# Reading the interface of a minibinder against heme oxygenase

The target is heme oxygenase from Aquimarina intermedia, a member of the enzyme family that breaks down heme. The sequence used may cover just one domain.

Target sequence: MLKILKEQTANLHQGVEQSNDAGLIMEHSIGLEAYRNLLQQNLRAYSTIENYINEHSDRLPAQIKQFVSTQKSAVLRKDLAQLSEEYETTEISLKQKPSPMQLIGMLYVIEGSMLGGMMISKHLPKCPALQEIKEHHFFGGDPKVHVARWKSFCATIEASDYNEHDINEAVLGANAAFNVFKQTYETPLVVS

The site is a helical surface that mixes charged, nonpolar and aromatic side chains. An 81-residue minibinder meets it with helices 1 and 2.

Starting binder: MSRFRRSLRDFFREIIQEVIRLIDDDDKDDARDLLDEIIEIADYFSFDSPLAKFLENALDNIDSDSLDEMLQEILRELRRR

Structure prediction before any mutation:
């Protein structure tokens, strides 16, 4: 399943990689307002997906429920509260009732997305505009924790057998999650 | 190649250089851990190359006398592009 998921979502995944301002962190050039906007975009995307999965989590197999969490959006809120007293948390509407495999596809996206954290965390200390920020809860997290969680998720998924319909449903869920990220990054807050 | 993909390639160069330093310092446990972590990242972002498979081969040979040359060859391939 995981190989087909990665292959069939590759183009949308690449589009998401190209549409966000995390590259400015990698270049050490991100300004404080751009960083706040990136955190707010991530909060919208992760809270949309996390809350949606949590609302339908009774549909998931017991072994998958351990990965249901709102912690990514929780640490994004901590980071934003540190930078501003007010921030917007409007979610994108996901109105359809998901299949269990669509939820697993959405989990695939948000758990895998944390793997970029090792790269970002090495560059955060080198960003001059961010030097007064005391803690980076979302991007400054330990990459070893995210990799270990990702490996555990992948092992849990691969312990079951999936037919073609199951895999197609997971791809639909993954595409929906990638589209949430893409839509969020393509609609940035106005900064003047 | 996108700006993100260039940054990822530069990141892999930096980490492989760190792995070589750890091996030179006889810190093989730390080198093994770091290789394992970047294999998962390389596999997840496999749009660029079969880098994960090259790194897996290096990890499988962590105790080999040829390990440094294997890692140097990976660095040369990353620098070509």
């Amino acid at each position: 399943m995981l190989k087909i998921l990665k292959e069939q979502t590759a183009n949308l995944h690449q589009g998401v990689e190209q549409s966000n301002d995390a590259g400015l962190i990698m270049e050490h050039s991100i300004g404080l307002e751009a960083y706040r906007n990136l955190l707010q975009q991530n909060l919208r995307a992760y809270s949309t997906i996390e809350n949606y999965i949590n609302e339908h989590s009774d549909r998931l197999p017991a072994q998958i429920k351990q990965f249901v969490s709102t912690q990514k959006s929780a640490v994004l809120r901590k980071d934003l509260a540190q930078l501003s007293e007010e921030y917007e948390t409007t979610e994108i509407s996901l109105k359809q009732k998901p299949s269990p495999m669509q939820l697993i596809g959405m989990l695939y996206v948000i758990e895998g997305s944390m793997l970029g954290g090792m790269m970002i965390s090495k560059h955060l200390p080198k960003c001059p505009a961010l030097q007064e920020i005391k803690e980076h809860h979302f991007f400054g997290g330990d990459p070893k924790v995210h990799v270990a969680r990702w490996k555990s998720f992948c092992a849990t998924i691969e312990a079951s057998d999936y037919n073609e319909h199951d895999i197609n449903e997971a791809v639909l869920g993954a595409n929906a999650a990638f589209n949430v990220f893409k839509q969020t990054y393509e609609t940035p807050l106005v900064v003047s | 190649m996108s700006r993100f993909r260039r940054s990822l390639r530069d990141f892999f160069r930096e980490i492989i250089q760190e792995v070589i330093r750890l091996i030179d310092d006889d810190d093989k446990d730390d080198a093994r851990d770091l290789l394992d972590e970047i294999i998962e990242i390389a596999d997840y972002f496999s749009f660029d190359s079969p880098l994960a498979k090259f790194l897996e081969n290096a990890l499988d040979n962590i105790d080999s006398d040829s390990l440094d040359e294997m890692l140097q060859e990976i660095l040369r391939e990353l620098r070509r592009r």

All the complexes here are modeled, and every binding outcome is a prediction drawn from them rather than a measurement. Each trial mutates the binder and is compared with the running best, initially the starting design.

## Trial 1: D33A

D33, in binder helix 2, forms a salt bridge with target K144. When you put D33A into the binder, predicted affinity holds. Alanine makes no lasting contact, so this bridge seems dispensable. The starting design remains the running best.

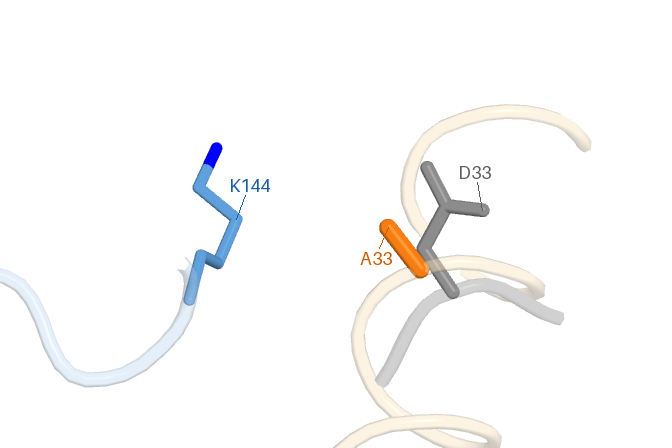
D33A beside target K144, with the old side chain in gray, the new one in orange and target residues in blue. Throughout, dashed lines are the polar contacts of just the one model drawn; the text counts only contacts that most of the models share.

## Trial 2: Y44L

Y44, also in helix 2, lies against target H13, G112, L115 and W150. What Y44L does to predicted binding is essentially nothing, and it is not kept.

Leucine retains only G112 and W150, and binder R5 loses its salt bridge to target E17. The neighbors may compensate: binder E40 now touches and hydrogen-bonds to W150, while binder F45 reaches L115.

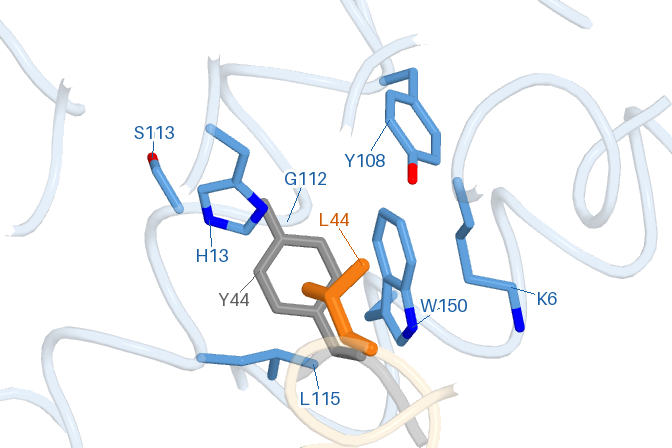
Y44L among target H13, G112, L115 and W150.

## Trial 3: Y44W

Y44W changes the same tyrosine, still resting on target H13, G112, L115 and W150. The model suggests that it leaves the binder binding far more tightly, and it becomes the running best.

Tryptophan keeps those partners, adds target Y108, V109, S113 and F178, and hydrogen-bonds to the G112 backbone. Binder E40 gains a hydrogen bond to W150, while binder F45 leaves H13. The larger indole ring likely fills a mostly nonpolar pocket that tyrosine and leucine only partly occupy.

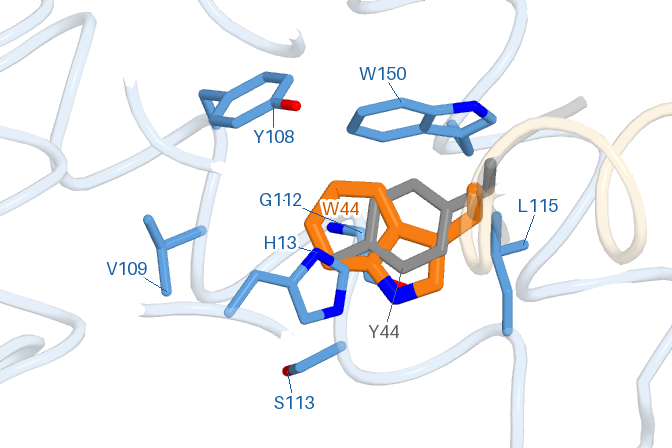
Y44W among target H13, Y108, V109, G112, S113, L115 and W150.

## Trial 4: R3H and I15T

In binder helix 1, R3 forms a salt bridge with target E27, and I15 leans on target K122. With R3H and I15T in the binder, predicted affinity holds, and neither is kept. Histidine hydrogen-bonds to E27, perhaps standing in for the bridge, while threonine only grazes K122.

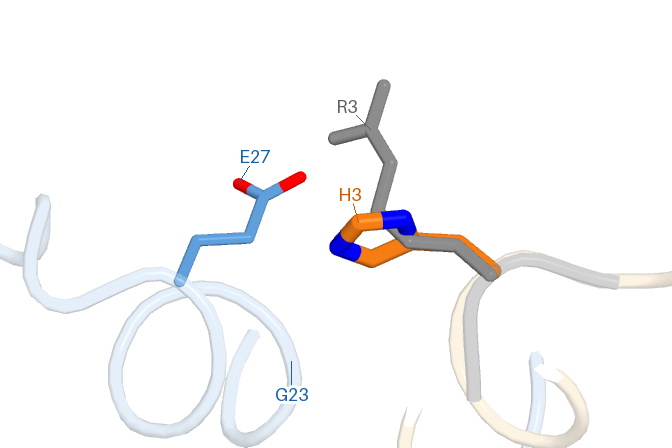
R3H near target G23 and E27.

## Trial 5: I15E

I15E puts an acid where the binder's isoleucine meets target K122. Its effect on predicted binding is essentially nil, so I15 stays. Glutamate preserves the contact and adds a salt bridge. Such a pair may earn little because both charges already interact well with water.

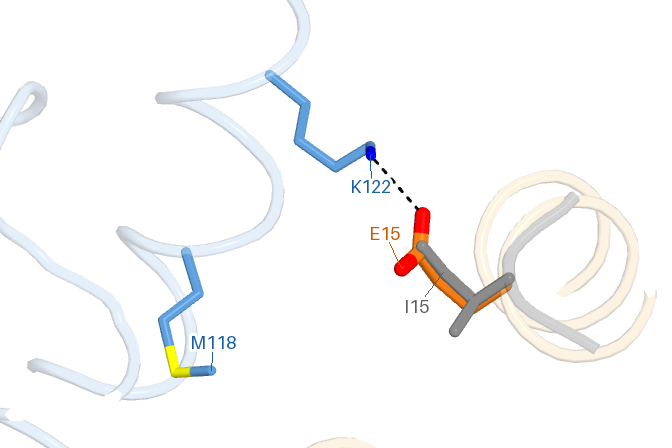
I15E near target M118 and K122.

## Trial 6: S7Y and W44N

S7, in binder helix 1, touches target M26, and W44 occupies the pocket. Together, S7Y and W44N are expected to leave the binder binding far less tightly, and both are dropped.

Tyrosine spreads over target G23, M26 and E27, hydrogen-bonding to the last. Asparagine, however, reaches only L115, and binder R5 loses its bridge to E17. An emptied pocket is the likely cause, although this trial cannot separate the mutations.

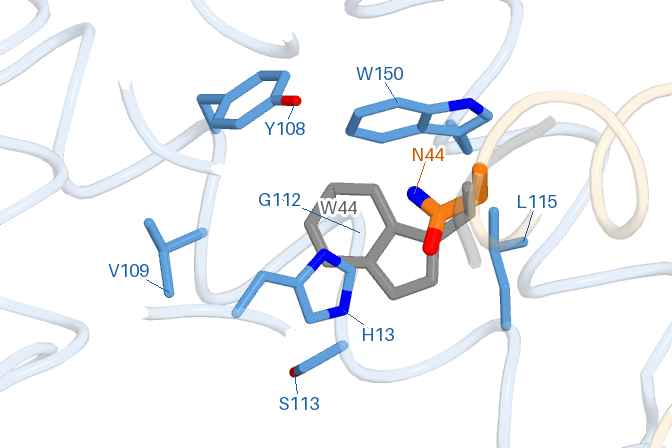
W44N among target H13, Y108, V109, G112, L115 and W150.

## Trial 7: R3G and E37P

Binder R3 pairs with target E27, while E37 in helix 2 contacts target M118, K144 and V147. When you introduce R3G and E37P, predicted affinity holds, and neither is adopted.

Glycine gives up E27, and proline keeps M118 and V147 but loses K144. Neither charged contact looks essential. Both replacements generally destabilize helices, so this tolerance deserves caution.

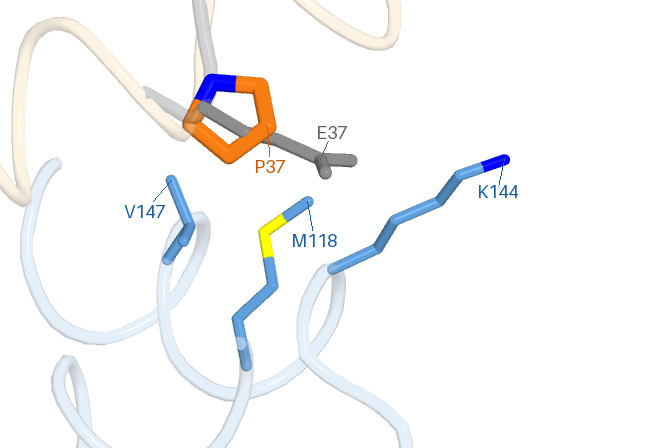
E37P near target M118, K144 and V147.

## Trial 8: I41A

I41, in binder helix 2, sits against target L115 and M118. I41A does essentially nothing to predicted binding and is set aside. Alanine just brushes L115, but binder I38 now meets M118 and binder E37 reaches target P143, which may offset the lost packing.

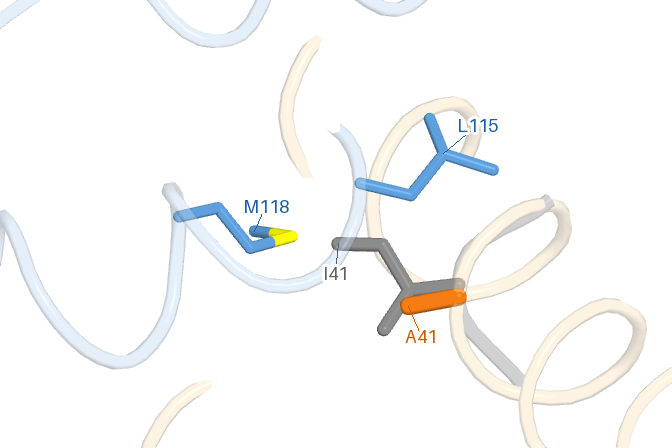
I41A near target L115 and M118.

## Trial 9: W44H

Binder W44 spans the target pocket from H13 to F178 and hydrogen-bonds to the G112 backbone. W44H is predicted to leave the binder binding far less tightly, so tryptophan stays.

Histidine preserves that hydrogen bond and still touches H13, G112, L115 and W150, but it loses Y108, V109, S113 and F178. A ring and a hydrogen bond are apparently not enough. Like the other variants here, this one points to how fully the pocket is filled.

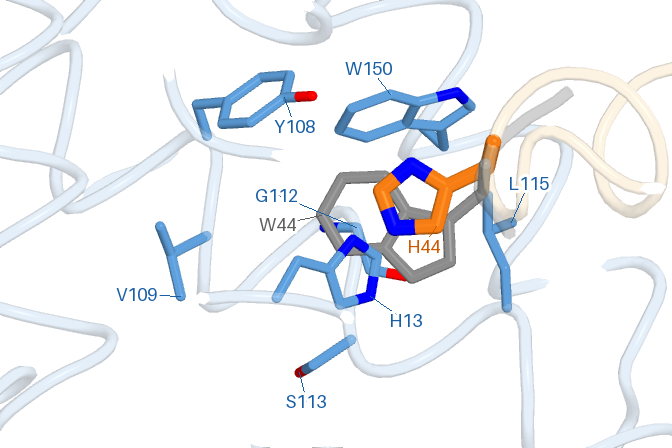
W44H among target H13, Y108, V109, G112, S113, L115 and W150.

## Trial 10: F4V and D43Q

F4, in binder helix 1, covers target E17 and M119. D43, in helix 2, holds target K6 through a salt bridge and a backbone hydrogen bond. When you put in F4V and D43Q, predicted affinity falls, and both are discarded.

Valine loses M119, and glutamine keeps the hydrogen bond without the bridge. Binder R5 also loses its bridge to E17. Any of these losses could contribute.

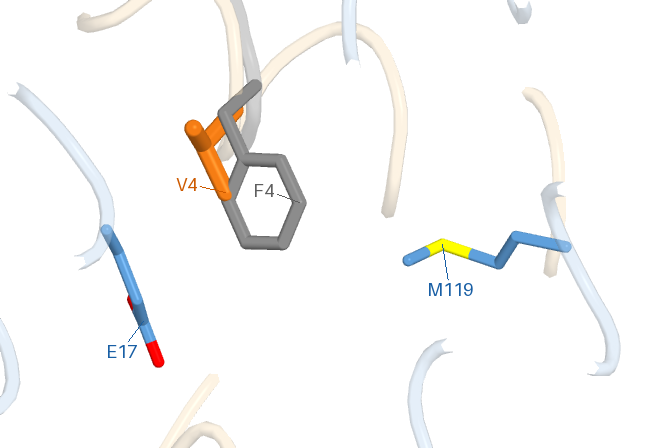
F4V near target E17 and M119.

## Trial 11: L34I

L34, in binder helix 2, only skims target M118. L34I leaves predicted binding essentially unchanged and is not kept. Isoleucine has no persistent contact, while binder S2 settles against target Q18. Position 34 seems peripheral to the interface.

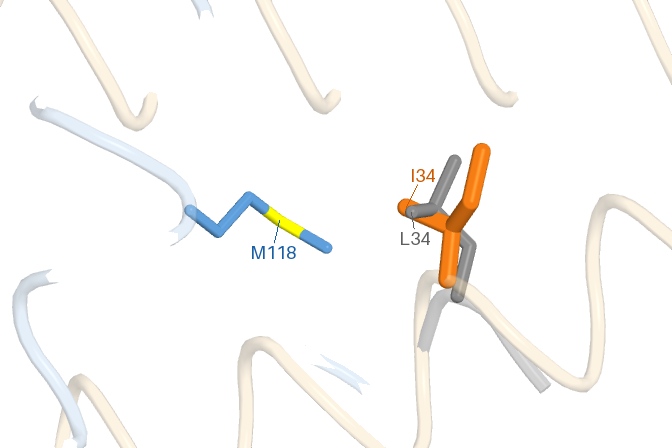
L34I near target M118.

## Trial 12: F4Y and E40M

Binder F4 lies on target E17 and M119. Binder E40, in helix 2, contacts target V147, W150 and K151 and hydrogen-bonds to W150. F4Y with E40M is expected to leave the binder binding less tightly, and neither carries forward.

Both new side chains keep the same neighbors, and binder F45 gains M119, but the W150 hydrogen bond disappears. That loss, or removing an acid beside K151, could explain the decline. So could the added hydroxyl at position 4.

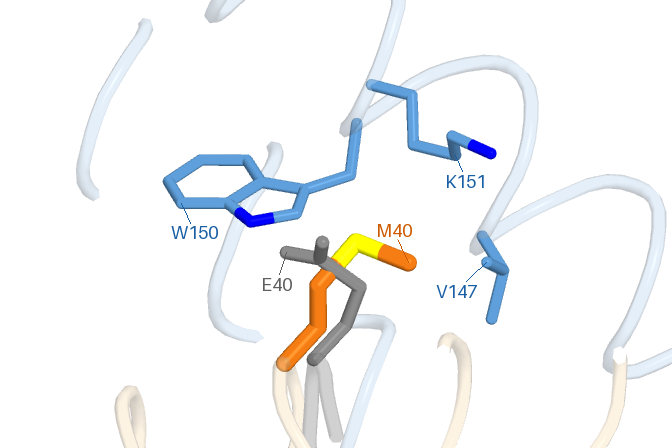
E40M near target V147, W150 and K151.

## Trial 13: S2T and L34V

Binder S2, in a loop, lightly touches target Q18, as L34 does target M118. With S2T and L34V in place, predicted affinity holds, and the running best stands.

Threonine sits more fully against Q18, while valine stays marginal. Binder I15 gains M118 as binder F11 loses target K122, small shifts that may cancel.

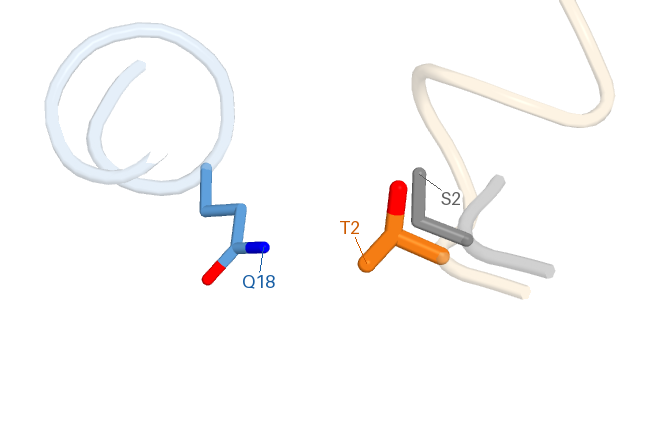
S2T near target Q18.

## Trial 14: S7N and E37Q

Binder S7 touches target M26, and binder E37 meets target M118, K144 and V147. What S7N and E37Q do to predicted binding is improve it. Both join W44 in the new running best.

Asparagine still touches M26, and glutamine keeps M118 and V147 but loses K144. Binder F11 also loses K122, and binder E40 loses V147. These contacts do not explain the gain, and neither mutation can be credited alone.

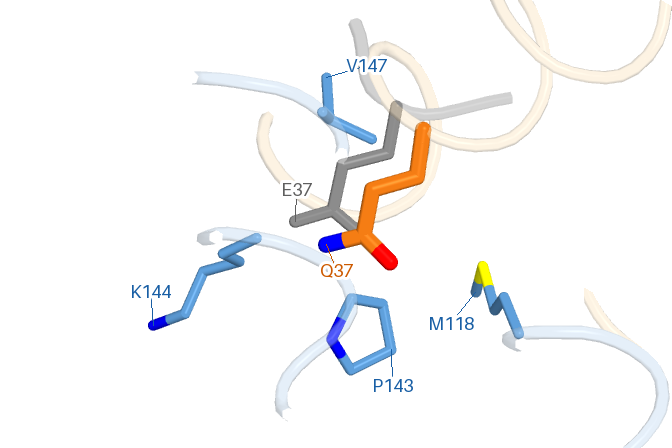
E37Q near target M118, P143, K144 and V147.

## Trial 15: K28E and E69Y

Neither K28 in binder helix 2 nor E69 in helix 4 keeps contact with the target. K28E and E69Y are predicted to leave the binder binding just as tightly, and they are not kept. The replacements also stay clear of the target, which probably explains the result.

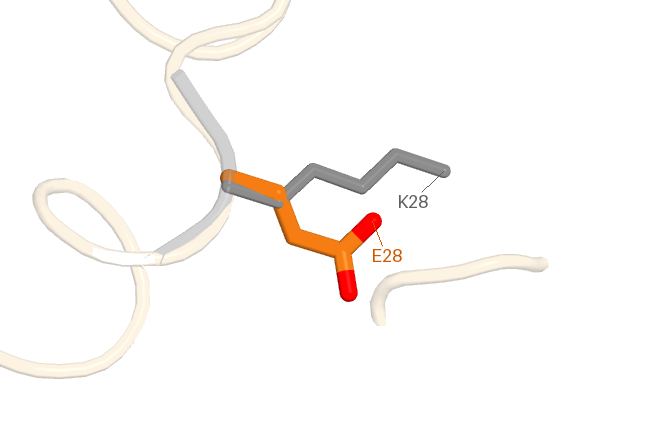
K28E, with no target residue close enough to be drawn.

## Trial 16: D26G and D36E

Binder D26 sits in a loop without stable target contact, while D36 in helix 2 forms a salt bridge with target K151. When you add D26G and D36E, predicted affinity holds, and neither is retained. Glycine stays off the target, glutamate only brushes K151, and binder F11 regains K122.

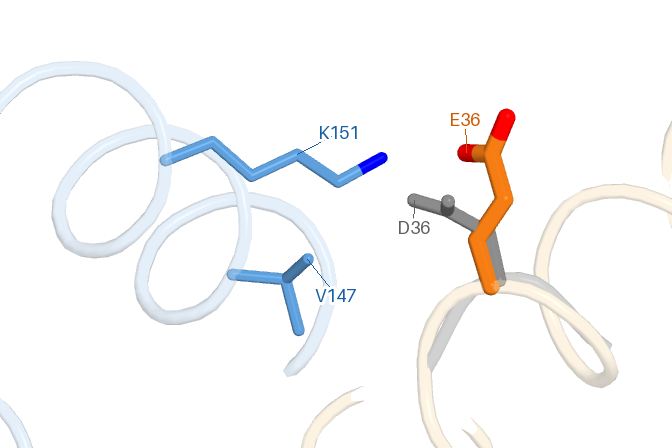
D36E near target V147 and K151.

## Trial 17: D36E

Here D36E alone changes the binder aspartate paired with target K151. It does essentially nothing to predicted binding, so D36 stays. Again the bridge gives way to a glancing contact and binder F11 regains K122. The bridge appears either minor or easily compensated.

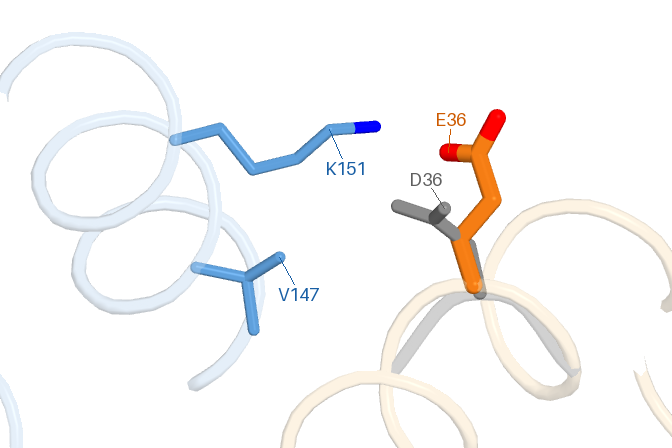
D36E on its own near target V147 and K151.

## What this target wants from a binder

The overall best comes from trial 14 and carries S7N, E37Q and Y44W. Its interface is modeled with confidence, and its predicted binding is far better than the starting design's.

Final binder: MSRFRRNLRDFFREIIQEVIRLIDDDDKDDARDLLDQIIEIADWFSFDSPLAKFLENALDNIDSDSLDEMLQEILRELRRR

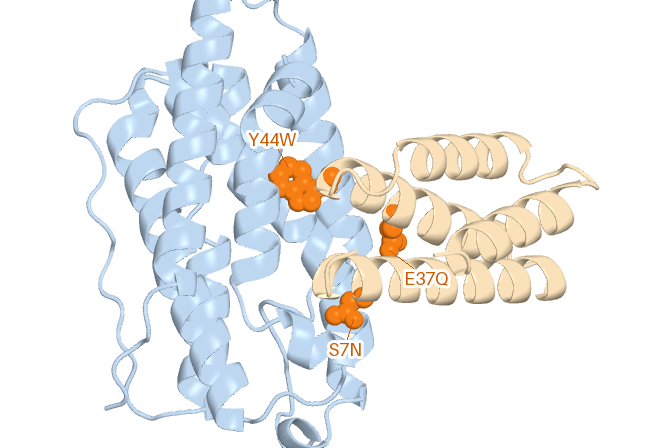
The final complex, with the target in pale blue, the binder in pale orange and side chains that differ from the start as orange spheres.

Above all, the predictions favor tryptophan at binder position 44, filling the pocket lined by target H13, Y108, V109, G112, S113, L115, W150 and F178. In the final model it hydrogen-bonds to H13 as well as to the G112 backbone. Every smaller side chain tried there accompanies much weaker predicted binding.

Around that anchor, they favor phenylalanine at 4 against target M119, glutamate at 40 hydrogen-bonding to target W150, and aspartate at 43 beside target K6. They also favor the neutral amides N7 and Q37, by target M26 and M118 respectively. All of this evidence comes from paired mutations. Binder L8, F11 and F45 supply nonpolar contact around target G116, M118 and M119, but remain untested.

Binder positions 3, 15, 33, 34, 36 and 41 tolerate the changes tried, and the salt bridge added at 15 brings no predicted gain. The predictions argue against shrinking W44, and against changing F4 together with either E40 or D43 in the ways tried here.